Designing an antibody Fv against NP_4416A

A helical glutamate, paired with an arginine of the antibody, marks this site on the DNA-binding protein NP_4416A from Halobacteria. All structures and binding outcomes here are computational estimates, and none has been measured.

Target: MSGEPTDEDLEELRKKKMEQLKEQGGEGQSEAAEAQRQQAEAQKKAILRKTLTDGARKRLNTVQMSKPQFGEKVEQQIVALAQSGRIQGKIDEEKMKELLQEMKPDSQSFDIKRR

Starting design: VH: EVQLQESGPSLVKPSQTLSLTCSVTGDSIVLSRQSWIRKFPGNKLEYMGYINPMGQTGYHPSLKSRISITRDTSKNQYYLQLNSVTTEDTATYYCASGLLKVWGAGTTVTVSS VL: DIVLTQSPATLSVTPGDSVSLSCRASQSVSNRLHWYQQKSHESPRLLIKYASTSMSGIPSRFSGSGSGTDFTLSINSVETEDFGMYFCQQSYSRLWTFGGGTKLEIK

Modelled complex:
């Protein structure tokens, strides 16, 4: 048994928080906006789970741990493509490696520094 | 199974624009770099350019003033336009995907009056 | 851009010979160097990626080595189906480039 919350547990917690904010009657509250942002992120994760094989997801997670901004850009691109219906099947690990290479920033601005 | 197929004219007159289509089946073109390569008489390959998953392009320096690579993701096709052709543009043109693992069969284009 | 110089331009051999084809880059390309075979009337075929990784289905007599600027494709005991053109290609820069090719022909 794991003590970690599942995606379903996190979704349930977010739903409870949204219900609490509605009961408070918060108008224009940033807390309601924050709850909707969390719901959008849960939907993003669901799309990624449907779109990536386990190997692809693990490879992306590794990149996100070392380069969070780059990892988020890659995620956003994949989600946008999946939502537009442009992805056929799942992205496997080999395809993810190629995608990460294409999206990688220029090899650090070392060339500029070393001049 | 991923398959690529070039289509377009086999004969183009000098000064005209060469337009080719690569039709892709078995994979989504938005997930890989899509490339155009040509082979000249004399067995030299030239990497003409690419369009990457993000829609960014890159072109061979000798072609930059005349080349355009575009795509239509809803048709799963990508395109080559080469303006102001001369007889020096006579070649077999290939489309290729990813790390150039999958290639089309190639289409021979002759530029002649 | 990165220039790849292949040598020799032509290599004439008898089936059964073992050969080495050279590719030299004008600047380091790390291991981002790939080898292709093109036979008459066929599209190019990726043989070796990342200097030394053989593609699935490629005969074991083909192997690649090198890094940085100097790369070699080795063919142990050339077979009649191996004759054709061989190209190296770098993927280190955004714009990829090919070498000038080596023609492997029967002596």
């Amino acid at each position: 048994m794991s003590g970690e919350p599942t995606d379903e547990d996190l979704e349930e917690l977010r739903k409870k928080k949204m219900e609490q904010l509605k009961e408070q009657g918060g108008e224009g509250q940033s807390e309601a906006a924050e709850a909707q942002r969390q719901q959008a992120e849960a939907q993003k994760k669901a799309i990624l789970r449907k779109t990536l094989t386990d190997g692809a997801r693990k490879r992306l997670n590794t990149v996100q741990m070392s380069k969070p901004q780059f990892g988020e850009k890659v995620e956003q691109q994949i989600v946008a493509l999946a939502q537009s219906g442009r992805i056929q099947g799942k992205i496997d690990e080999e395809k993810m490696k190629e995608l990460l290479q294409e999206m990688k920033p220029d090899s650090q601005s070392f060339d500029i520094k070393r001049r | 199974e991923v398959q690529l197929q070039e289509s377009g004219p086999s004969l183009v007159k000098p000064s005209q624009t060469l337009s080719l289509t690569c039709s892709v089946t078995g994979d989504s073109i938005v997930l890989s770099r899509q490339s155009w390569i040509r082979k000249f008489p004399g067995n030299k390959l030239e990497y003409m350019g690419y369009i990457n998953p993000m829609g960014q392009t890159g072109y061979h320096p000798s072609l930059k003033s005349r080349i355009s690579i575009t795509r239509d993701t809803s048709k799963n096709q990508y395109y080559l336009q080469l303006n102001s052709v001369t007889t020096e543009d006579t070649a077999t043109y290939y489309c290729a995907s990813g790390l150039l693992k999958v290639w089309g069969a190639g289409t021979t284009v002759t530029v002649s009056s | 851009d990165i220039v790849l110089t292949q040598s020799p331009a032509t290599l004439s051999v008898t089936p059964g010979d073992s050969v080495s084809l050279s590719c030299r880059a004008s600047q380091s390309v790390s291991n981002r160097l790939h080898w292709y075979q093109q036979k008459s009337h066929e599209s190019p075929r990726l043989l070796i990626k990342y200097a030394s990784t053989s593609m699935s289905g490629i005969p074991s007599r083909f192997s690649g080595s090198g890094s940085g600027t100097d790369f070699t494709l080795s063919i142990n005991s050339v077979e009649t189906e191996d004759f054709g053109m061989y190209f190296c290609q770098q993927s280190y820069s955004r714009l990829w480039t090919f070498g000038g090719g080596t023609k492997l022909e029967i002596k």

The prefixes H: and L: mark the binder's heavy and light chains, and unprefixed residues belong to the target. Numbering is sequential along each chain.

At the start, H:Arg33 pairs with that glutamate, Glu102. Hydrophobic side chains from CDR-H1 and CDR-H2 cover Leu81, Ile87, Ile91, Leu99 and Met103, while H:Asp27 pairs with Lys95 and L:Lys49 with Glu94.

Problem: Does H:G26L + H:M54L + H:G98L improve predicted binding?

Solution: No, it is predicted to bind worse. Leucine at H:54 in CDR-H2 rests on Met103, as methionine does. H:26 in CDR-H1 still only grazes Gln88, and H:98 in CDR-H3 trades a faint contact with Glu98 for one with Lys95. These contacts do not explain the loss, and the starting design stays.

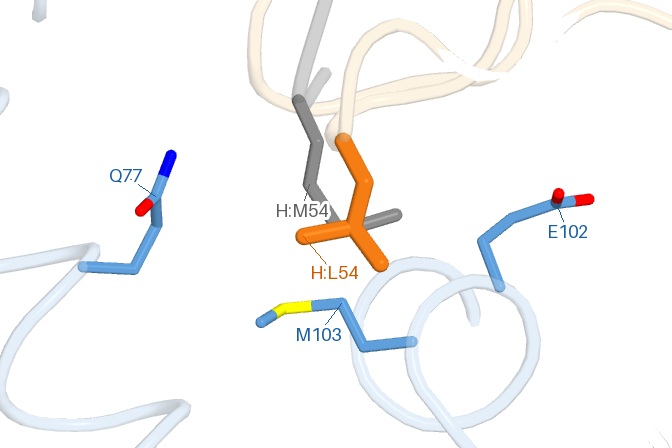
H:M54L is shown with the old side chain gray, the new one orange, and the target's Gln77, Glu102 and Met103 blue. The close-ups each come from a single predicted structure, whose polar contacts are dashed; the text follows the consensus of the predictions, so the two can differ.

Problem: If the starting design acquires H:M54E, which way does modelled binding move?

Solution: Probably nowhere, so the edit is left out. Glutamate keeps the Met103 contact and adds a salt bridge to Lys73, while H:Asn52 settles against Glu102. The cost of placing a charge beside hydrophobic surface may cancel these gains.

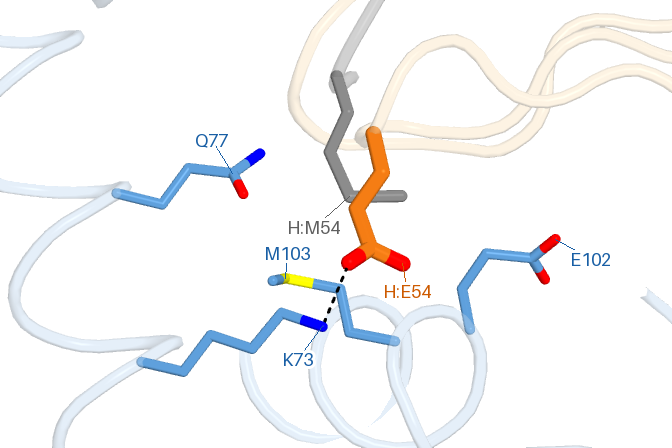
H:M54E is shown with Lys73, Gln77, Glu102 and Met103.

Problem: Good or bad for predicted binding: H:P53Y?

Solution: Bad. This CDR-H2 proline lies against Leu99 and Glu102, with its backbone hydrogen-bonded to Gln77. Tyrosine touches Gln77, Glu102 and Met103 but loses that bond and Leu99, and H:Met54 leaves Met103. Although H:Asn52 gains a hydrogen bond to Glu102, the larger ring probably fits poorly against these helices.

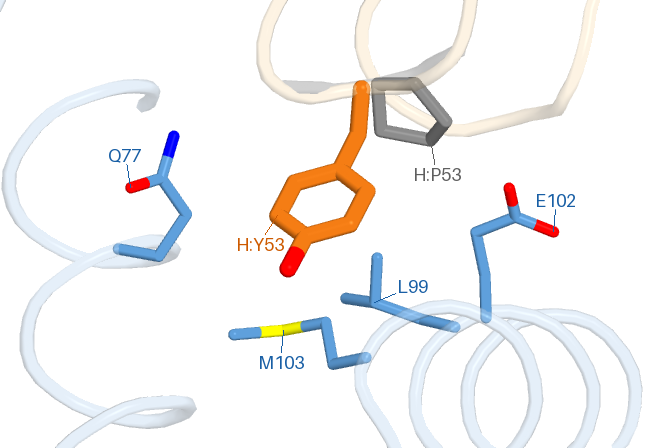
H:P53Y is shown with Gln77, Leu99, Glu102 and Met103.

Problem: What is the computed binding outcome of H:V30G?

Solution: An improvement, making this the best design so far. Valine in CDR-H1 leans on Leu81, whereas glycine makes a backbone hydrogen bond to Gln77. Neighbouring H:Leu31 takes over Leu81, though H:Ser28 loses its bond to the Arg86 backbone. Removing the branched side chain may let the loop sit more comfortably against the helix.

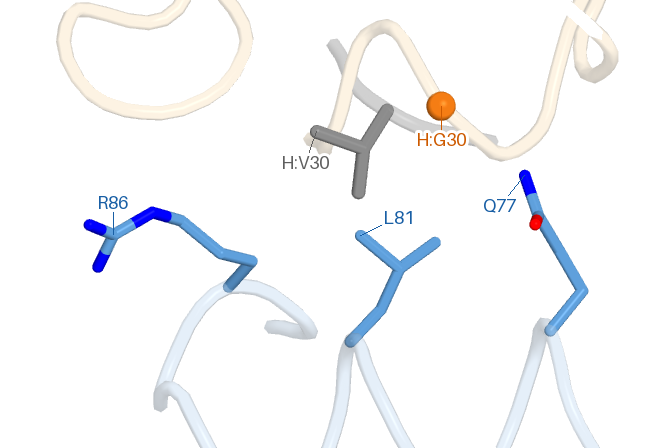
H:V30G is shown with Gln77, Leu81 and Arg86.

Problem: Does H:D27Q + H:T57D + L:R32S improve predicted binding?

Solution: No, it is predicted to bind worse than the best design so far. In CDR-H1, the salt bridge from H:27 to Lys95 becomes a hydrogen bond. The binder shifts, and H:Leu31 also leaves Lys95. H:57 in CDR-H2 has no lasting contact either way, and L:32 in CDR-L1 loses a faint touch on Gln101. The missing charge pair is a plausible cause, but the edits cannot be separated.

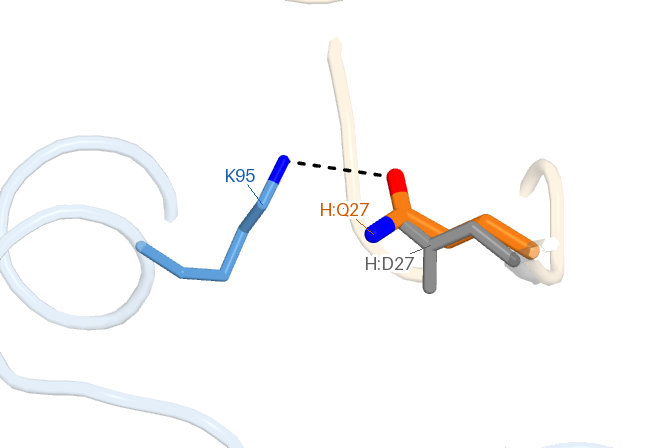
H:D27Q is shown with Lys95.

Problem: If the best design so far acquires H:S28G, which way does modelled binding move?

Solution: It probably stays flat, so serine remains. This CDR-H1 serine only brushes Leu81 and Arg86, while glycine bonds backbone to backbone with Arg86. Framework residues H:Ser74 and H:Asn76 also reach Arg86, and H:Asp27 bonds to the Gln88 backbone. However, H:Asp27 gives up its Lys95 salt bridge and H:Leu31 leaves Ile87, so gains and losses appear to balance.

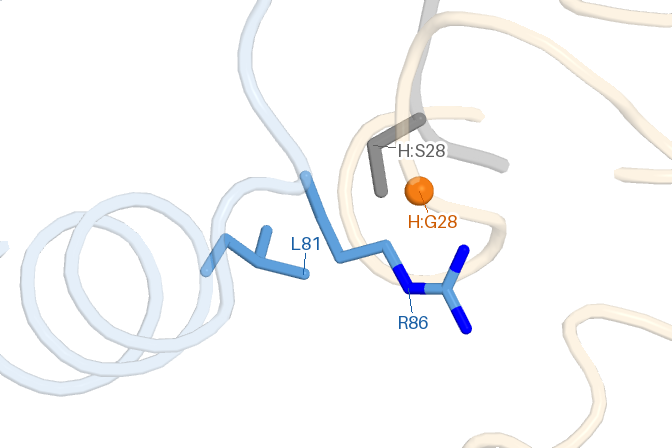
H:S28G is shown with Leu81 and Arg86.

Problem: Good or bad for predicted binding: H:L99Y?

Solution: Good, and the edit is carried forward. The CDR-H3 leucine hardly reaches Glu98, whereas tyrosine lies against Glu98 and Glu102 and hydrogen-bonds to the latter. These glutamates sit one helical turn apart, and a ring with a polar tip seems well suited to covering their carbon stems while bonding to one of them.

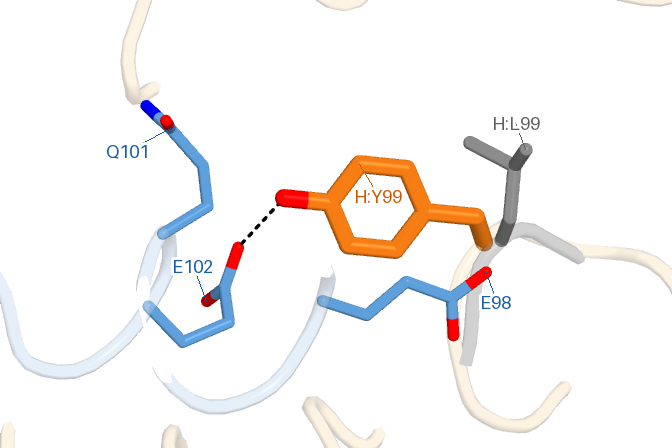
H:L99Y is shown with Glu98, Gln101 and Glu102.

Problem: What is the computed binding outcome of H:M54W?

Solution: A large reduction. Methionine rests on Met103, while tryptophan also spreads over Gln77, Leu99 and Glu102. The binder moves, H:Asn52 gains contact with Glu102, and L:Arg94 loses its bonds to the backbone of Gln101 and Lys104. The bulky ring probably wins local contact at the expense of the overall fit.

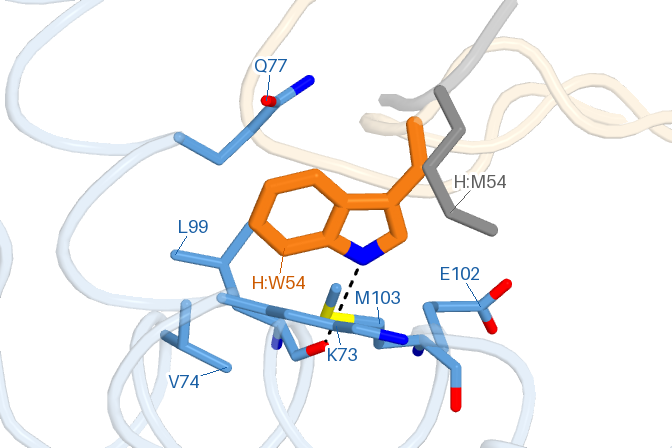
H:M54W is shown with Lys73, Val74, Gln77, Leu99, Glu102 and Met103.

Problem: Does H:P53S improve predicted binding?

Solution: No, it is predicted to bind far worse. Serine keeps the backbone bond to Gln77 but loses proline's packing against Leu99 and Glu102. As the binder shifts, H:Leu31 leaves Lys95 and L:Arg94 loses its Gln101 bond. Proline's compact, nonpolar ring probably both fills this spot and steadies the loop.

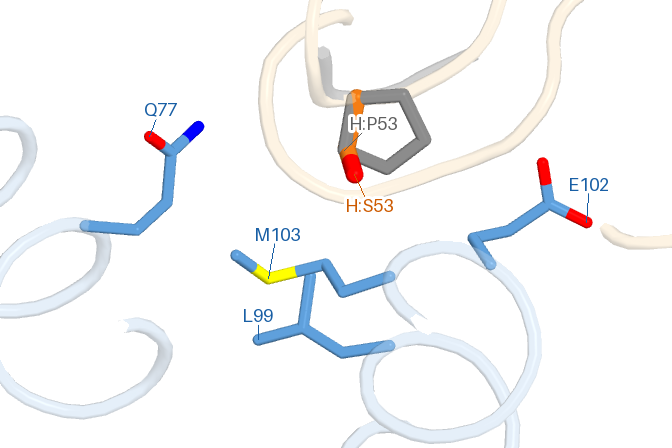
H:P53S is shown with Gln77, Leu99, Glu102 and Met103.

Problem: If the best design so far acquires H:R33I, which way does modelled binding move?

Solution: Sharply downward, most likely. The CDR-H1 arginine lies along Glu102 and forms a salt bridge with it, which the shorter, uncharged isoleucine cannot make. The variant cannot be placed reliably on the target, so its contacts are unknown, but the result suggests that this charge pair is an anchor.

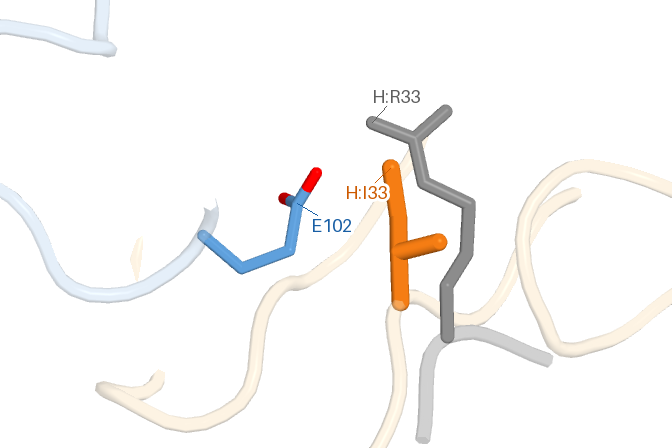
H:R33I is shown with Glu102.

Problem: Good or bad for predicted binding: H:S28R?

Solution: Bad. Serine now sits against Arg86, and arginine extends that contact to Gln88. The binder repositions, gaining a hydrogen bond from L:Arg32 to Gln101 but losing the one from H:Gly30 to Gln77. A long, positive side chain may be hard to accommodate beside the positive Arg86.

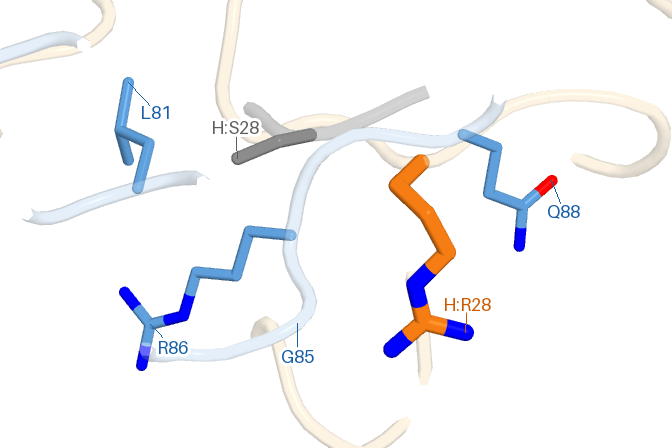
H:S28R is shown with Leu81, Gly85, Arg86 and Gln88.

Problem: What is the computed binding outcome of L:R94Y?

Solution: A reduction. This CDR-L3 arginine hydrogen-bonds to the backbone of Gln101 and Lys104. Tyrosine instead meets Ile112 in a shifted complex, where H:Asn52 also engages Glu102. The new contacts apparently do not repay the lost bonds near the helix end.

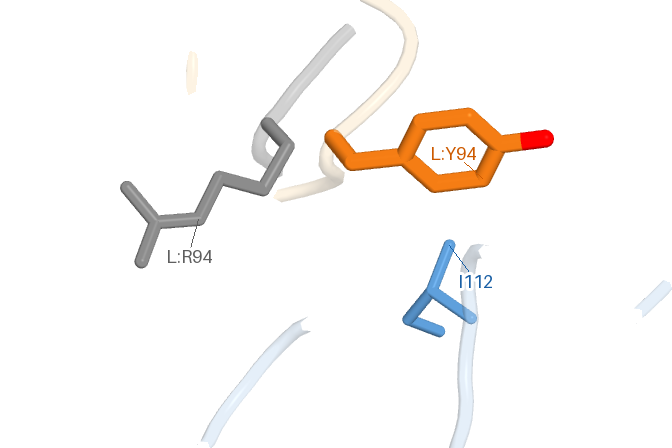
L:R94Y is shown with Ile112, with the old binder superimposed on the new pose.

Problem: Does H:P53L + H:Y99R + L:W96F improve predicted binding?

Solution: No, it is predicted to bind far worse. H:Leu53 touches Glu102 and Met103 but loses Leu99 and the Gln77 bond. H:Arg99 replaces tyrosine's contacts with a Glu102 salt bridge and packing against Gln101. L:96 in CDR-L3 loses a slight touch on Glu102. The binder shifts, parting H:Gly30 from Gln77 and H:Leu31 from Ile91, and bringing L:Arg32 near the like-charged Lys104. Earlier variants make the loss of proline a suspect, though its share is not isolated.

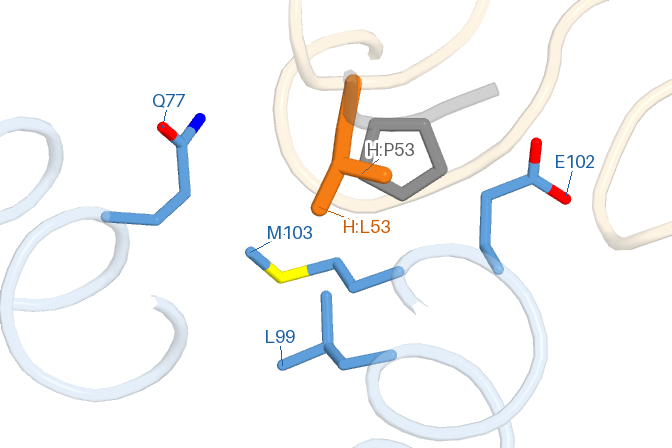
H:P53L is shown with Gln77, Leu99, Glu102 and Met103.

Problem: If the best design so far acquires H:Y99K, which way does modelled binding move?

Solution: Far downward, most likely. Lysine still lies against Glu98 but loses tyrosine's packing and hydrogen bond with Glu102, and L:Arg94 loses its Gln101 bond. Even beside acidic residues, positive charge seems a poor substitute for the ring and its hydroxyl.

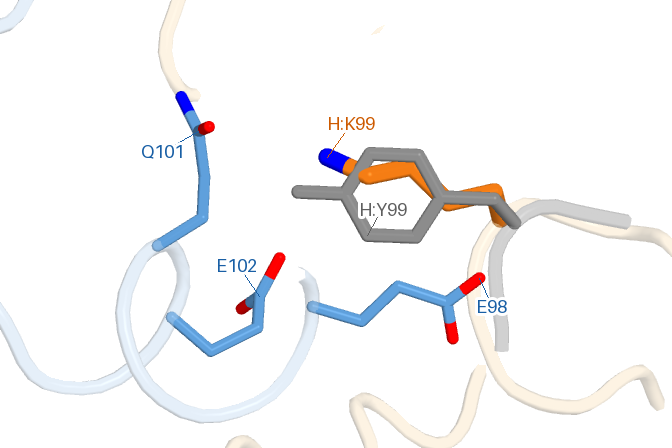
H:Y99K is shown with Glu98, Gln101 and Glu102.

Problem: Good or bad for predicted binding: H:S28G + H:M54L + H:K101R?

Solution: Good, and all three edits are kept. In CDR-H3, H:Lys101 has no lasting contact, whereas arginine forms salt bridges with Glu94 and Glu98. H:Gly28 replaces serine's packing against Arg86 with a bond between backbones, and H:Leu54 keeps the Met103 contact. In the shifted complex, H:Asp27 and H:Asn52 bond to the backbones of Gln88 and Glu102 respectively, while H:Leu31 leaves Lys95 and L:Arg94 loses its bonds to Gln101 and Lys104. The new salt bridges may explain the gain, but no variant tests H:K101R alone.

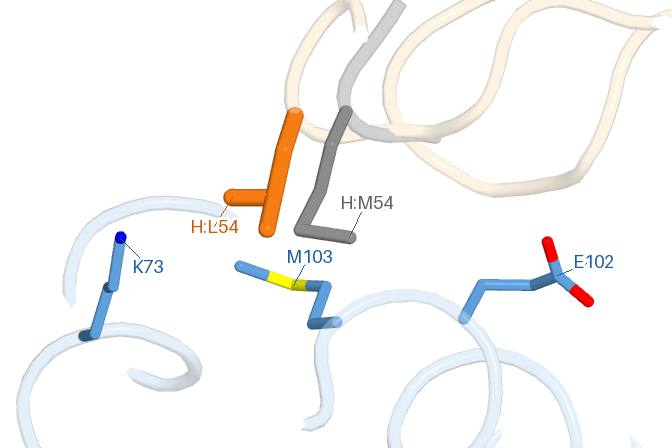
H:M54L is shown with Lys73, Glu102 and Met103.

The best design overall carries H:S28G + H:V30G + H:M54L + H:L99Y + H:K101R. It is predicted to bind far better than the start, and its interface is modelled with confidence.

Final design: VH: EVQLQESGPSLVKPSQTLSLTCSVTGDGIGLSRQSWIRKFPGNKLEYMGYINPLGQTGYHPSLKSRISITRDTSKNQYYLQLNSVTTEDTATYYCASGYLRVWGAGTTVTVSS VL: DIVLTQSPATLSVTPGDSVSLSCRASQSVSNRLHWYQQKSHESPRLLIKYASTSMSGIPSRFSGSGSGTDFTLSINSVETEDFGMYFCQQSYSRLWTFGGGTKLEIK

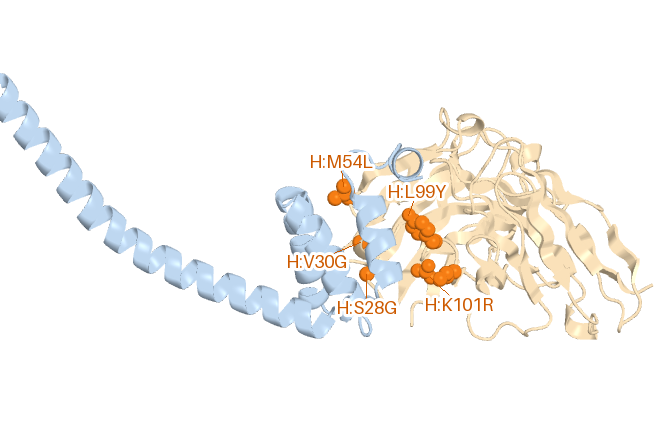
The final complex is shown with the target pale blue, the binder pale orange, and side chains that differ from the start as orange spheres.

The predictions favor a binder that surrounds Glu102, with arginine at H:33 for the salt bridge, tyrosine at H:99 for packing and a hydrogen bond, and proline at H:53 for a close fit that extends to Leu99. In CDR-H1, they favor glycine at H:30, whose backbone reaches Gln77 while H:Leu31 covers Leu81 and Ile91, and a small residue at H:28 beside Arg86. A medium-sized side chain suits H:54 against Met103, and arginine at H:101 near Glu94 and Glu98 belongs to the best combination.

They disfavor replacing H:Pro53 or H:Arg33, and placing tryptophan at H:54, arginine at H:28, lysine at H:99 or tyrosine at L:94. On this target, added bulk or charge is not expected to help when it disturbs the existing fit.